# Side-chain replacements in a minibinder for a Streptomyces protein

The target was an endonuclease/exonuclease/phosphatase family protein from Streptomyces.

Target sequence: MTEDPVGTIRIANLNAYKLRLEARGTTAWKDRVTAVREIDPDVLGLQEVVVDERTTEKREWDAAAAATIHAFAADCGLTSAVDVTPGYPYGTCMASNSDRSWYTALLWNSQSVGVVPGGYRPYGGPDFWHGFTTARFDLGIGEPALVASYHGHPINKDARRAEGWRIKSIYRTTGGAKPGLLDSRQVRSCPDLPRSRISAGRCLEV

Starting binder sequence: RDDDDDFDDDRRGRRYIVILEFPRGSSPTDMPILLYVIVRDDDDDDVPLSAIRAYSNVLDIRVRVHRYS

The predicted pose of the binder on its target:
Amino acid sequence: MTEDPVGTIRIANLNAYKLRLEARGTTAWKDRVTAVREIDPDVLGLQEVVVDERTTEKREWDAAAAATIHAFAADCGLTSAVDVTPGYPYGTCMASNSDRSWYTALLWNSQSVGVVPGGYRPYGGPDFWHGFTTARFDLGIGEPALVASYHGHPINKDARRAEGWRIKSIYRTTGGAKPGLLDSRQVRSCPDLPRSRISAGRCLEV
Amino acid sequence: RDDDDDFDDDRRGRRYIVILEFPRGSSPTDMPILLYVIVRDDDDDDVPLSAIRAYSNVLDIRVRVHRYS
């Protein structure tokens, strides 16, 4: 097999740290955009997209978050647009808990990958404190891959453990996720099992 | 605590992106991928702030960190 220098799939995760549309054009926003463009990812997970509850009524939170995500995606040369479907009226690949103004999202390079039809599914309360965004991607590697953006419960380790059990269930029941993604023993903690280095599984912790 | 976290901003804002890389020619049988942030718990310093978890039979998977200004 000849090595292809442009044949790499890149999947990236960015904690966007209180990303808000009102901050578009600030140094912090521009630095994030530049970093994402330098990486040139096929898929990007975002957490901490926020809506300012003081200035935005709850019924408008989804629209405000969607506007933020679409603006950031466009600046990065990515998309988060999904079809509006029955039961999931969002046109943005995002999720939150309905009682909280903090969103997770997935963005991708539409010229290289895409979300399969019906592949987007958001999850929210009561199971997830910050929401949980999933989408099944055609990455061009055979079978579609289920990718999720998750923002763990901020304080309560037992709550994060419960979130982890739900994530495991979602991966098992939504078509082909292996039981070992969030595997092991539910000993205590969040869905991060950093030591679950199977022959090919990896997790970077910082 | 991270929700209340003016005190912890530097750790949450460490200005990095975690990247998982693998060849386009890979043929995994299944590839669940979780992109996540967990804030540090007061009682547990093992909790990562930002990470990727993936399970795959793809042998040439790499993980790197991109720090930005």

All structures and binding outcomes described here were computed, and none was measured experimentally.

## Glu21→Asn

Binder Glu21, in the first strand, lay against target Thr8 and Arg10. Its replacement was predicted to impair binding severely, and no reliable complex emerged. The shorter, neutral asparagine may have lost both reach and a favorable charge beside the target arginine. The parent sequence, meaning the best design so far, changed only when a variant outperformed it.

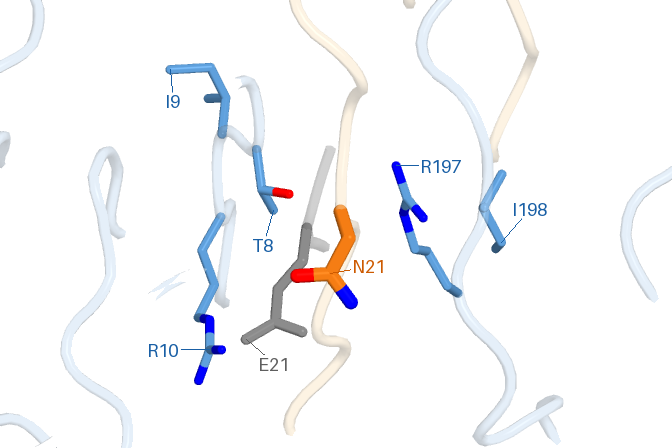
Glu21→Asn near target Thr8, Ile9 and Arg10, with the old side chain gray, the new one orange and target residues blue. Here and below, any dashes link polar atoms that lie close in one sampled model; the text counts only contacts that most of the models share.

## Tyr36→Asp + Val63→Phe + Tyr68→Leu

Binder Tyr36, in the second strand, packed against target Tyr150 and hydrogen-bonded through its backbone to Asn13. In the binder's fourth strand, Val63 touched target Arg202 and Leu204, while Tyr68 covered target Leu14, Asp31, Arg32 and Ala35.

This variant underperformed badly in silico. The binder shifted, Asp36 moved to target Tyr171, Phe63 found no lasting partner, and Leu68 only grazed the target. Losing two broad aromatic surfaces was a plausible cause, although no replacement was isolated.

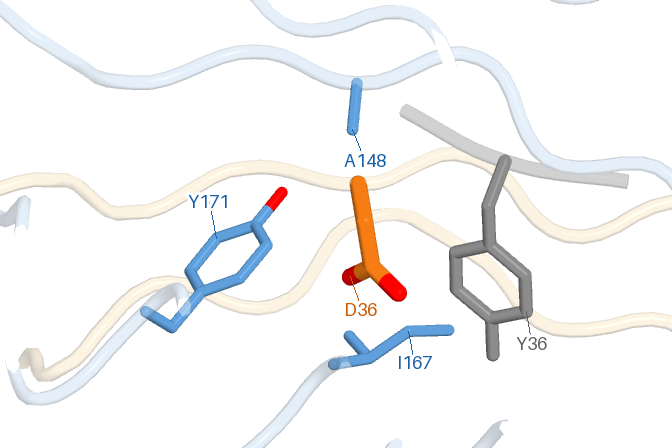
Tyr36→Asp near target Ala148, Ile167 and Tyr171, with the old binder superposed on the new pose.

## Leu20→Gly + Asn57→Phe + Ser69→Asn

Binder Leu20 met target Ile11 through both backbone hydrogen bonding and side-chain packing. Binder loop residues Asn57 and Ser69 only brushed target Ala200 and Asp31, respectively.

Together, the replacements were predicted to impair binding. Gly20 kept the backbone pairing but had no side chain to pack, and neither loop replacement added a firm contact. Glycine's flexibility may also have loosened the strand.

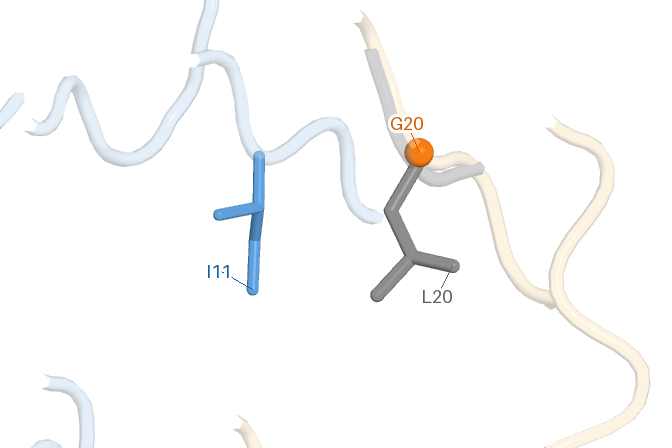
Leu20→Gly beside target Ile11.

## Ile61→Glu

Binder Ile61 sat in a loop, in light contact with target Ala200 and Arg202. The glutamate variant underperformed in silico. Glu61 formed no persistent contact, and the repositioned binder lost packing against target Asp192 and Leu204. The original contacts were too slight to explain the outcome.

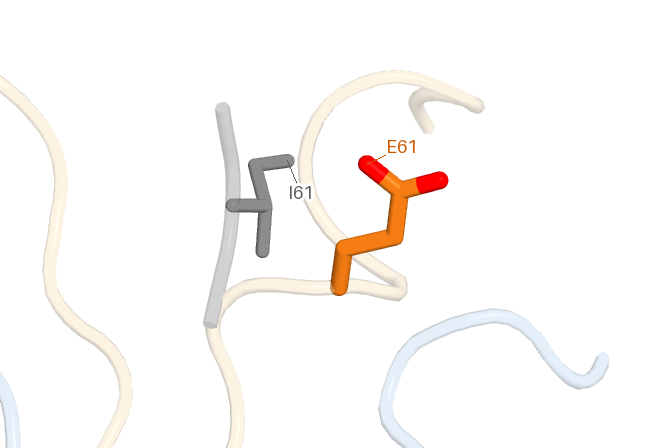
Ile61→Glu, with the old binder superposed on the new pose and no target residue close enough to draw.

## Leu20→Tyr

Here the binder leucine that packed against target Ile11 was replaced alone. Tyrosine was predicted to impair binding. As with glycine, the backbone pairing survived but the packing disappeared, and binder Arg15 lost its salt bridge to target Asp31. The site appeared to suit a medium-sized aliphatic side chain.

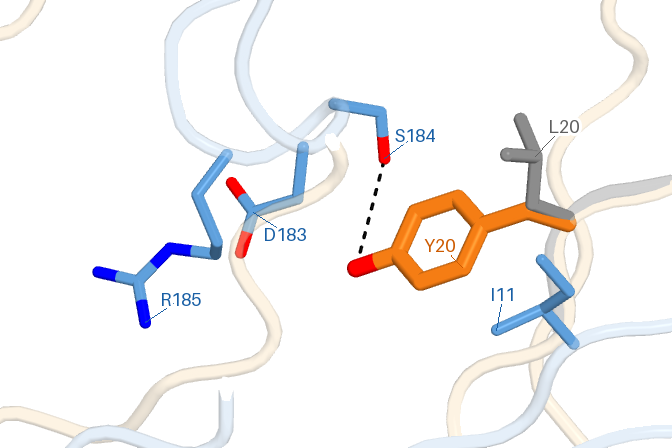
Leu20→Tyr near target Ile11, Asp183, Ser184 and Arg185.

## Asp30→Tyr

Binder Asp30, in the loop before the second strand, made only glancing contact with target Gly176, Ala177 and Lys178. This variant outperformed the parent sequence in silico and took its place.

Tyr30 packed along target Gly175, Gly176 and Ala177 and hydrogen-bonded to the backbone of target Tyr171, Gly175 and Ala177. Small residues leave their backbone accessible, which probably suited a flat ring tipped with a hydroxyl group.

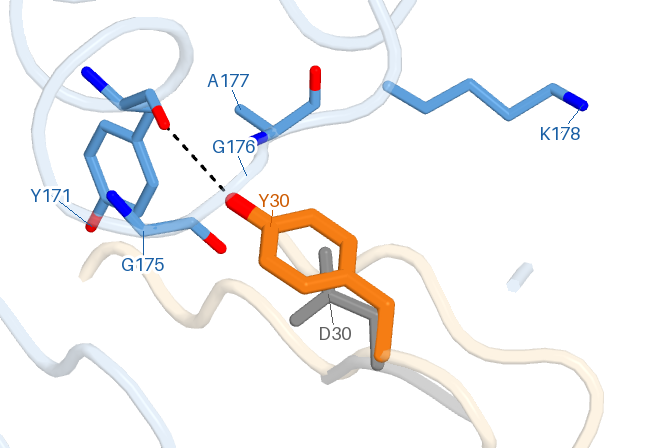
Asp30→Tyr near target Tyr171, Gly175, Gly176, Ala177 and Lys178.

## Ala51→Pro + Arg53→Ile + Tyr68→Lys

In the binder's third strand, the Ala51 backbone hydrogen-bonded to target Asn13, and Arg53 grazed target Arg185. Binder Tyr68 rested on target Asp31, Arg32 and Ala35.

The combination was predicted to impair binding greatly and yielded no dependable pose. Proline lacks a backbone NH and may have disrupted the strand, while lysine removed the ring that had covered a target helix. Their effects could not be separated.

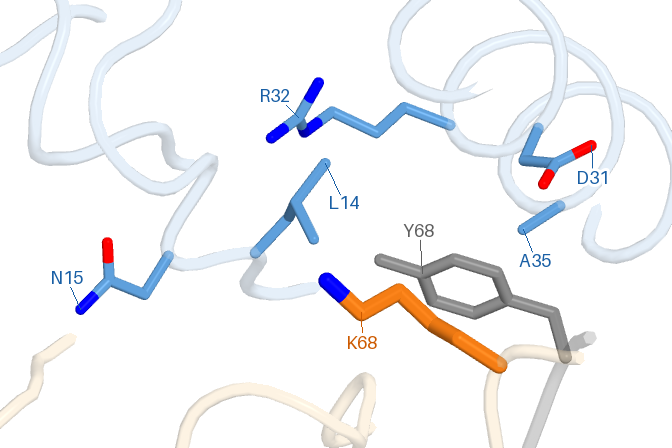
Tyr68→Lys near target Leu14, Asn15, Asp31, Arg32 and Ala35.

## Ala54→Val

Binder Ala54, also in the third strand, had no consistent target partner. Valine left predicted binding essentially unchanged and was not retained. It only skimmed target Arg202, Cys203 and Leu204, apparently burying too little surface to matter.

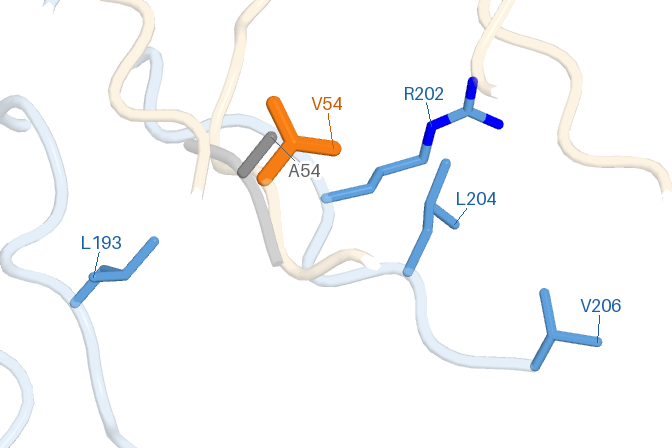
Ala54→Val near target Leu193, Arg202, Leu204 and Val206.

## Leu34→Trp + Val37→Phe + Arg64→Lys

Binder Leu34 packed against target Phe132 and Ile167. Binder Val37 fitted among target Asn15, Gln47 and His151, with its backbone paired to target Tyr150 and Gly152. Binder Arg64 lay near the like-charged target Arg10.

In silico, this variant underperformed by a wide margin. Trp34 exchanged target Phe132 for Tyr171, and Lys64 had no stable partner. Phe37 lost all the valine's contacts, including the backbone pairing, and touched target Arg197 instead. The larger rings may have crowded the second strand out of position.

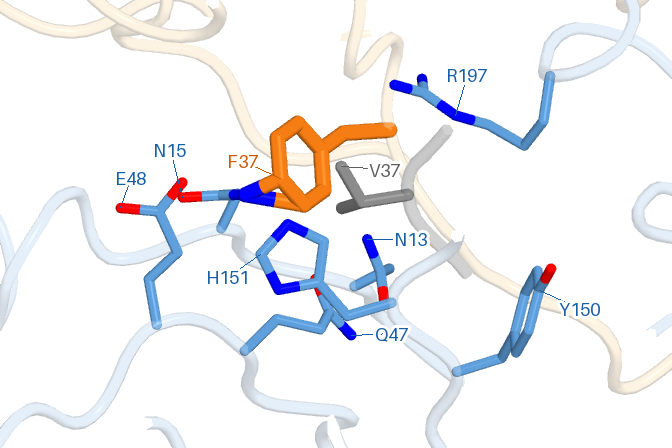
Val37→Phe near target Asn15, Gln47, Tyr150, His151 and Arg197.

## Tyr55→Met

Binder Tyr55, in the third strand, leaned on target Lys178. Methionine was predicted to impair binding. It reached target Leu181, Asp183 and Gly201, but binder Asp41 lost its salt bridge to target Arg160 as the pose adjusted. The flexible chain may have positioned the binder less well than the rigid ring.

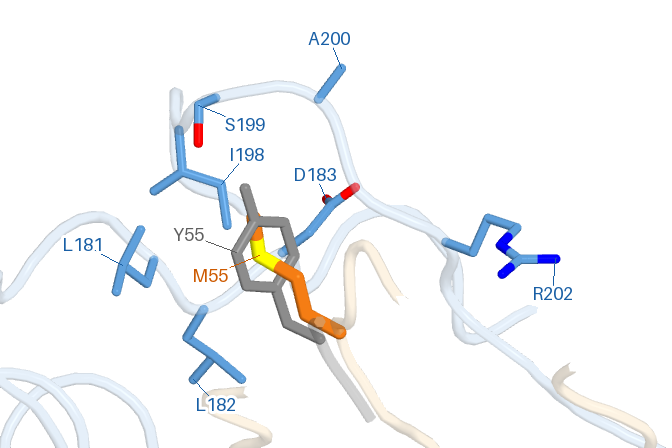
Tyr55→Met near target Leu181, Leu182, Asp183 and Ile198.

## Tyr30→Asn + Tyr36→Met + Arg40→Asp

Binder Tyr30 engaged the target loop at Gly175–Ala177, and binder Tyr36 contacted target Asn13 and Tyr150. Arg40, in a binder loop, lightly touched target Arg160 and Gly201.

This variant underperformed in silico. Asn30 lost the tyrosine's contacts, and Asp40 merely brushed target Asn15. Met36 moved to target Ile167, Tyr171 and Leu182. Aspartate had also left target Tyr150, suggesting that the ring at binder position 36 helped to anchor the strand.

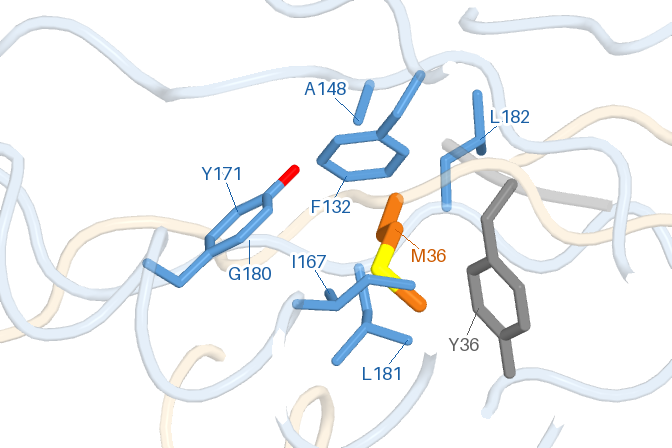
Tyr36→Met near target Ile167, Tyr171 and Leu182, with the old binder superposed on the new pose.

## Pro23→Asp + Arg24→Phe + Pro48→Ile

Binder Pro23 grazed target Gly7 and Ile9, and binder Pro48 grazed target Asn15 and Glu48. Binder Arg24 lay along target Gly7–Ile9 and formed a salt bridge with target Asp42.

These replacements were predicted to impair binding, and the binder adopted a different pose. Asp23 hydrogen-bonded to target Thr8, Phe24 packed along target Val6–Ile9 and against Ile141, and Ile48 made only faint contacts. The added packing perhaps failed to offset the lost salt bridge and proline rigidity.

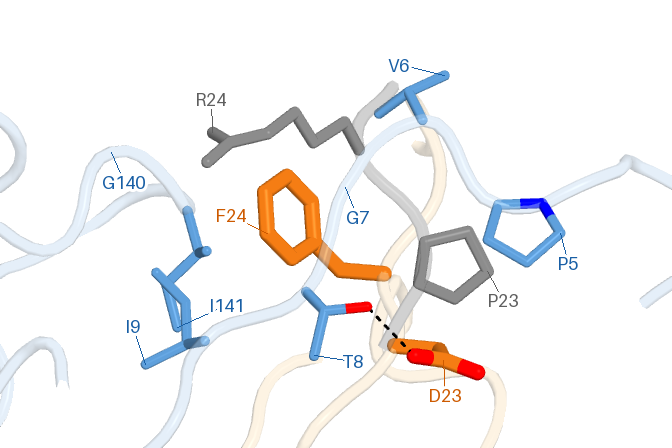
Arg24→Phe and Pro23→Asp near target Pro5–Ile9 and Ile141, with the old binder superposed on the new pose.

## Asp41→Glu + Arg53→Trp + Ser56→Pro

Binder loop residue Asp41 contacted target Ile155 and Lys157 and formed a salt bridge with target Arg160. Binder Arg53 skimmed target Arg185, while binder Ser56 had no regular partner.

The variant underperformed the parent sequence in silico. Trp53 gained packing against target Leu182, Gln186 and Cys203, but Glu41 lost the salt bridge, making only a backbone link to target Pro154. Pro56 remained unengaged. Either the longer acid or a proline within a strand could have been responsible.

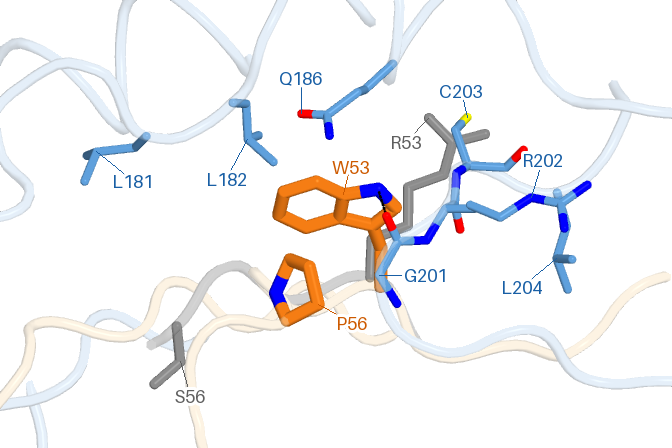
Arg53→Trp and Ser56→Pro near target Leu182, Gln186 and Cys203.

## Leu34→Ser

Binder Leu34 occupied the hydrophobic patch formed by target Phe132 and Ile167. Serine alone was predicted to impair binding. It left that patch and only brushed target Tyr171, Gly201 and Arg202, while binder Tyr30 and Pro32 also lost packing. Since tryptophan had likewise abandoned target Phe132, both size and hydrophobicity seemed important.

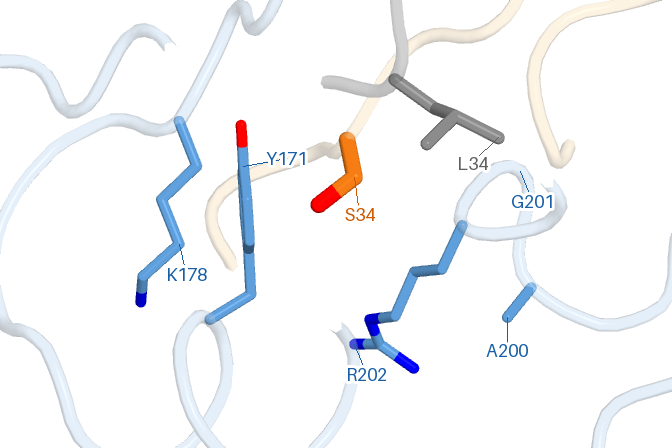
Leu34→Ser near target Tyr171, Gly201 and Arg202, with the old binder superposed on the new pose.

## Arg14→Val

Binder Arg14, just before the first strand, packed against target Tyr17. The valine variant performed about as well as the parent sequence in silico and was not kept. Val14 only grazed target Asn15, suggesting that the arginine's contact was dispensable.

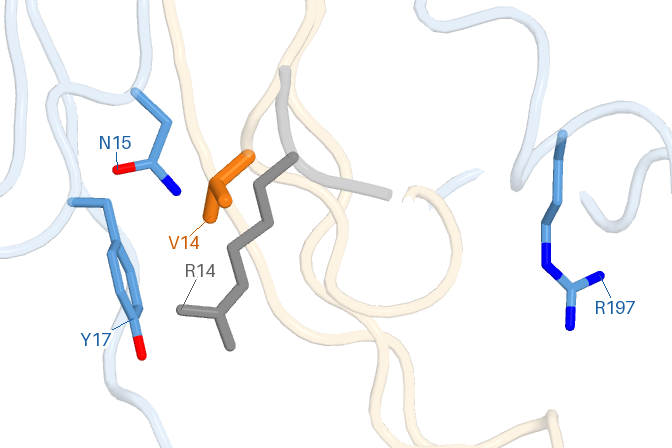
Arg14→Val near target Asn15, Tyr17 and Arg197.

## Pro32→Val + Val37→Thr + His66→Tyr

Binder Pro32 touched target Tyr171 and Leu181, and binder Val37 sat among target Asn15, Gln47 and His151. Binder His66, in the fourth strand, hydrogen-bonded to target Glu38 and packed against Ile39.

This combination was predicted to improve binding and became the parent sequence. Thr37, similar in shape to valine, preserved the backbone pairing and added hydrogen bonds to target Asn15 and Gln47. Tyr66 kept the histidine's partners and reached target Ala35. Val32 packed against target Leu146 and Tyr171, and neighboring binder Met31 gained backbone pairing with target Leu146, although binder Tyr30 lost its earlier packing. Better polar matching and a longer paired strand probably helped, but no replacement could be credited individually.

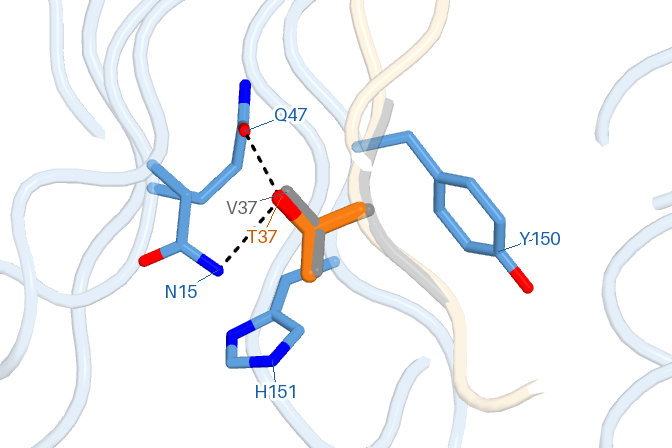
Val37→Thr near target Asn15, Gln47, Tyr150 and His151.

## Val18→Leu + Gly25→Ser + Leu34→Arg

Binder Val18 paired through its backbone with target Asn13, and binder Gly25 had no persistent contact. Binder Leu34 now packed against target Phe132 and Tyr150.

The variant underperformed sharply in silico and took a different pose. Leu18 kept its pairing and reached target Gln186, Ser25 brushed target Ile141, and Arg34 found no lasting partner. A charge at the hydrophobic patch was a likely liability, consistent with the other replacements of Leu34.

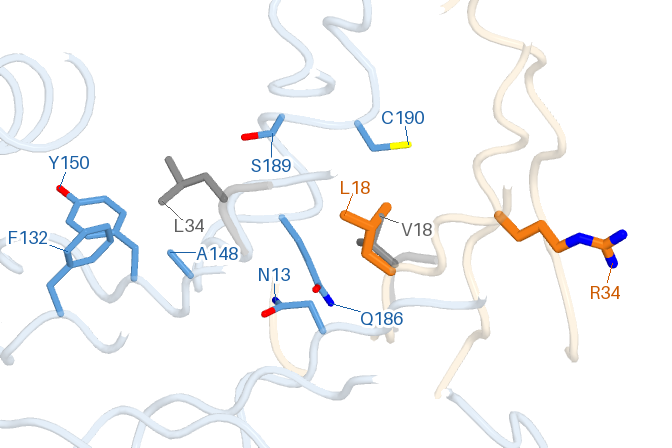
Val18→Leu and Leu34→Arg near target Asn13, Phe132, Tyr150 and Gln186.

## Arg1→Trp + Arg53→Ile + Arg67→Tyr

Binder Arg1 had no stable target contact. Binder Arg53 hydrogen-bonded to the backbone of target Cys203, and binder Arg67 formed a salt bridge with target Asp192.

Predicted binding was about the same, so the replacements were not adopted. Trp1 contacted target Arg20, Val50–Asp52 and Arg54, Ile53 packed against target Gln186 and Arg188, and Tyr67 disengaged. Gains and losses may have cancelled.

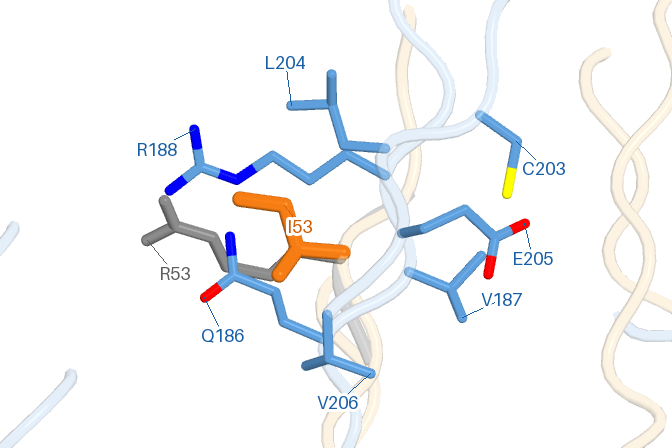
Arg53→Ile near target Gln186, Arg188 and Cys203.

## The final design and the target's preferences

The best design carried Asp30→Tyr + Pro32→Val + Val37→Thr + His66→Tyr. It outperformed the starting binder in silico, and its interface was predicted with confidence.

Final binder sequence: RDDDDDFDDDRRGRRYIVILEFPRGSSPTYMVILLYTIVRDDDDDDVPLSAIRAYSNVLDIRVRVYRYS

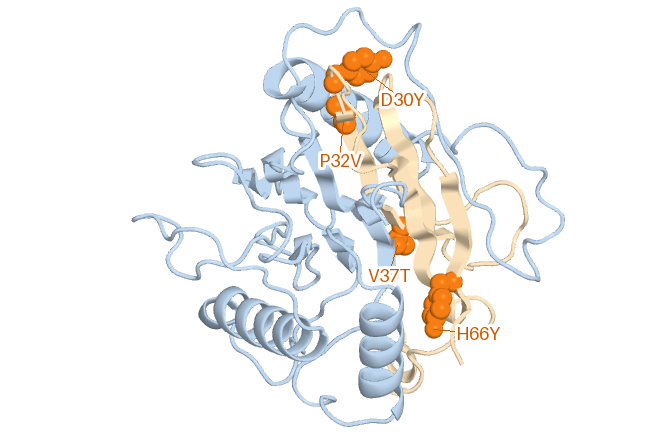
The final complex, with the target pale blue, the binder pale orange and side chains differing from the start as orange spheres.

The predictions favored two binder strands paired with the target backbone: positions 18–24 along target Gly7–Asn13, and positions 31–37 along target Leu146–Gly152. Single replacements supported binder Glu21 beside target Thr8 and Arg10, Leu20 against target Ile11, and Leu34 against target Phe132. They also favored tyrosine at binder positions 30 and 55, although the partners of both varied with the pose.

Less directly, combined replacements pointed to a small, branched, polar residue at binder position 37, valine at 32, and tyrosines at 36 against target Tyr150 and at 66 and 68 against the target helix spanning Asp31–Ile39. They were also consistent with keeping the salt bridges from binder Arg24 to target Asp42 and from binder Asp41 to target Arg160.

The predictions disfavored shrinking or greatly enlarging binder Leu20 and Leu34, polar side chains at position 34, and glutamate at 61. Variants with a bulky residue at 37 or a new proline in the third strand also fared poorly, whereas positions 14 and 54 tolerated valine.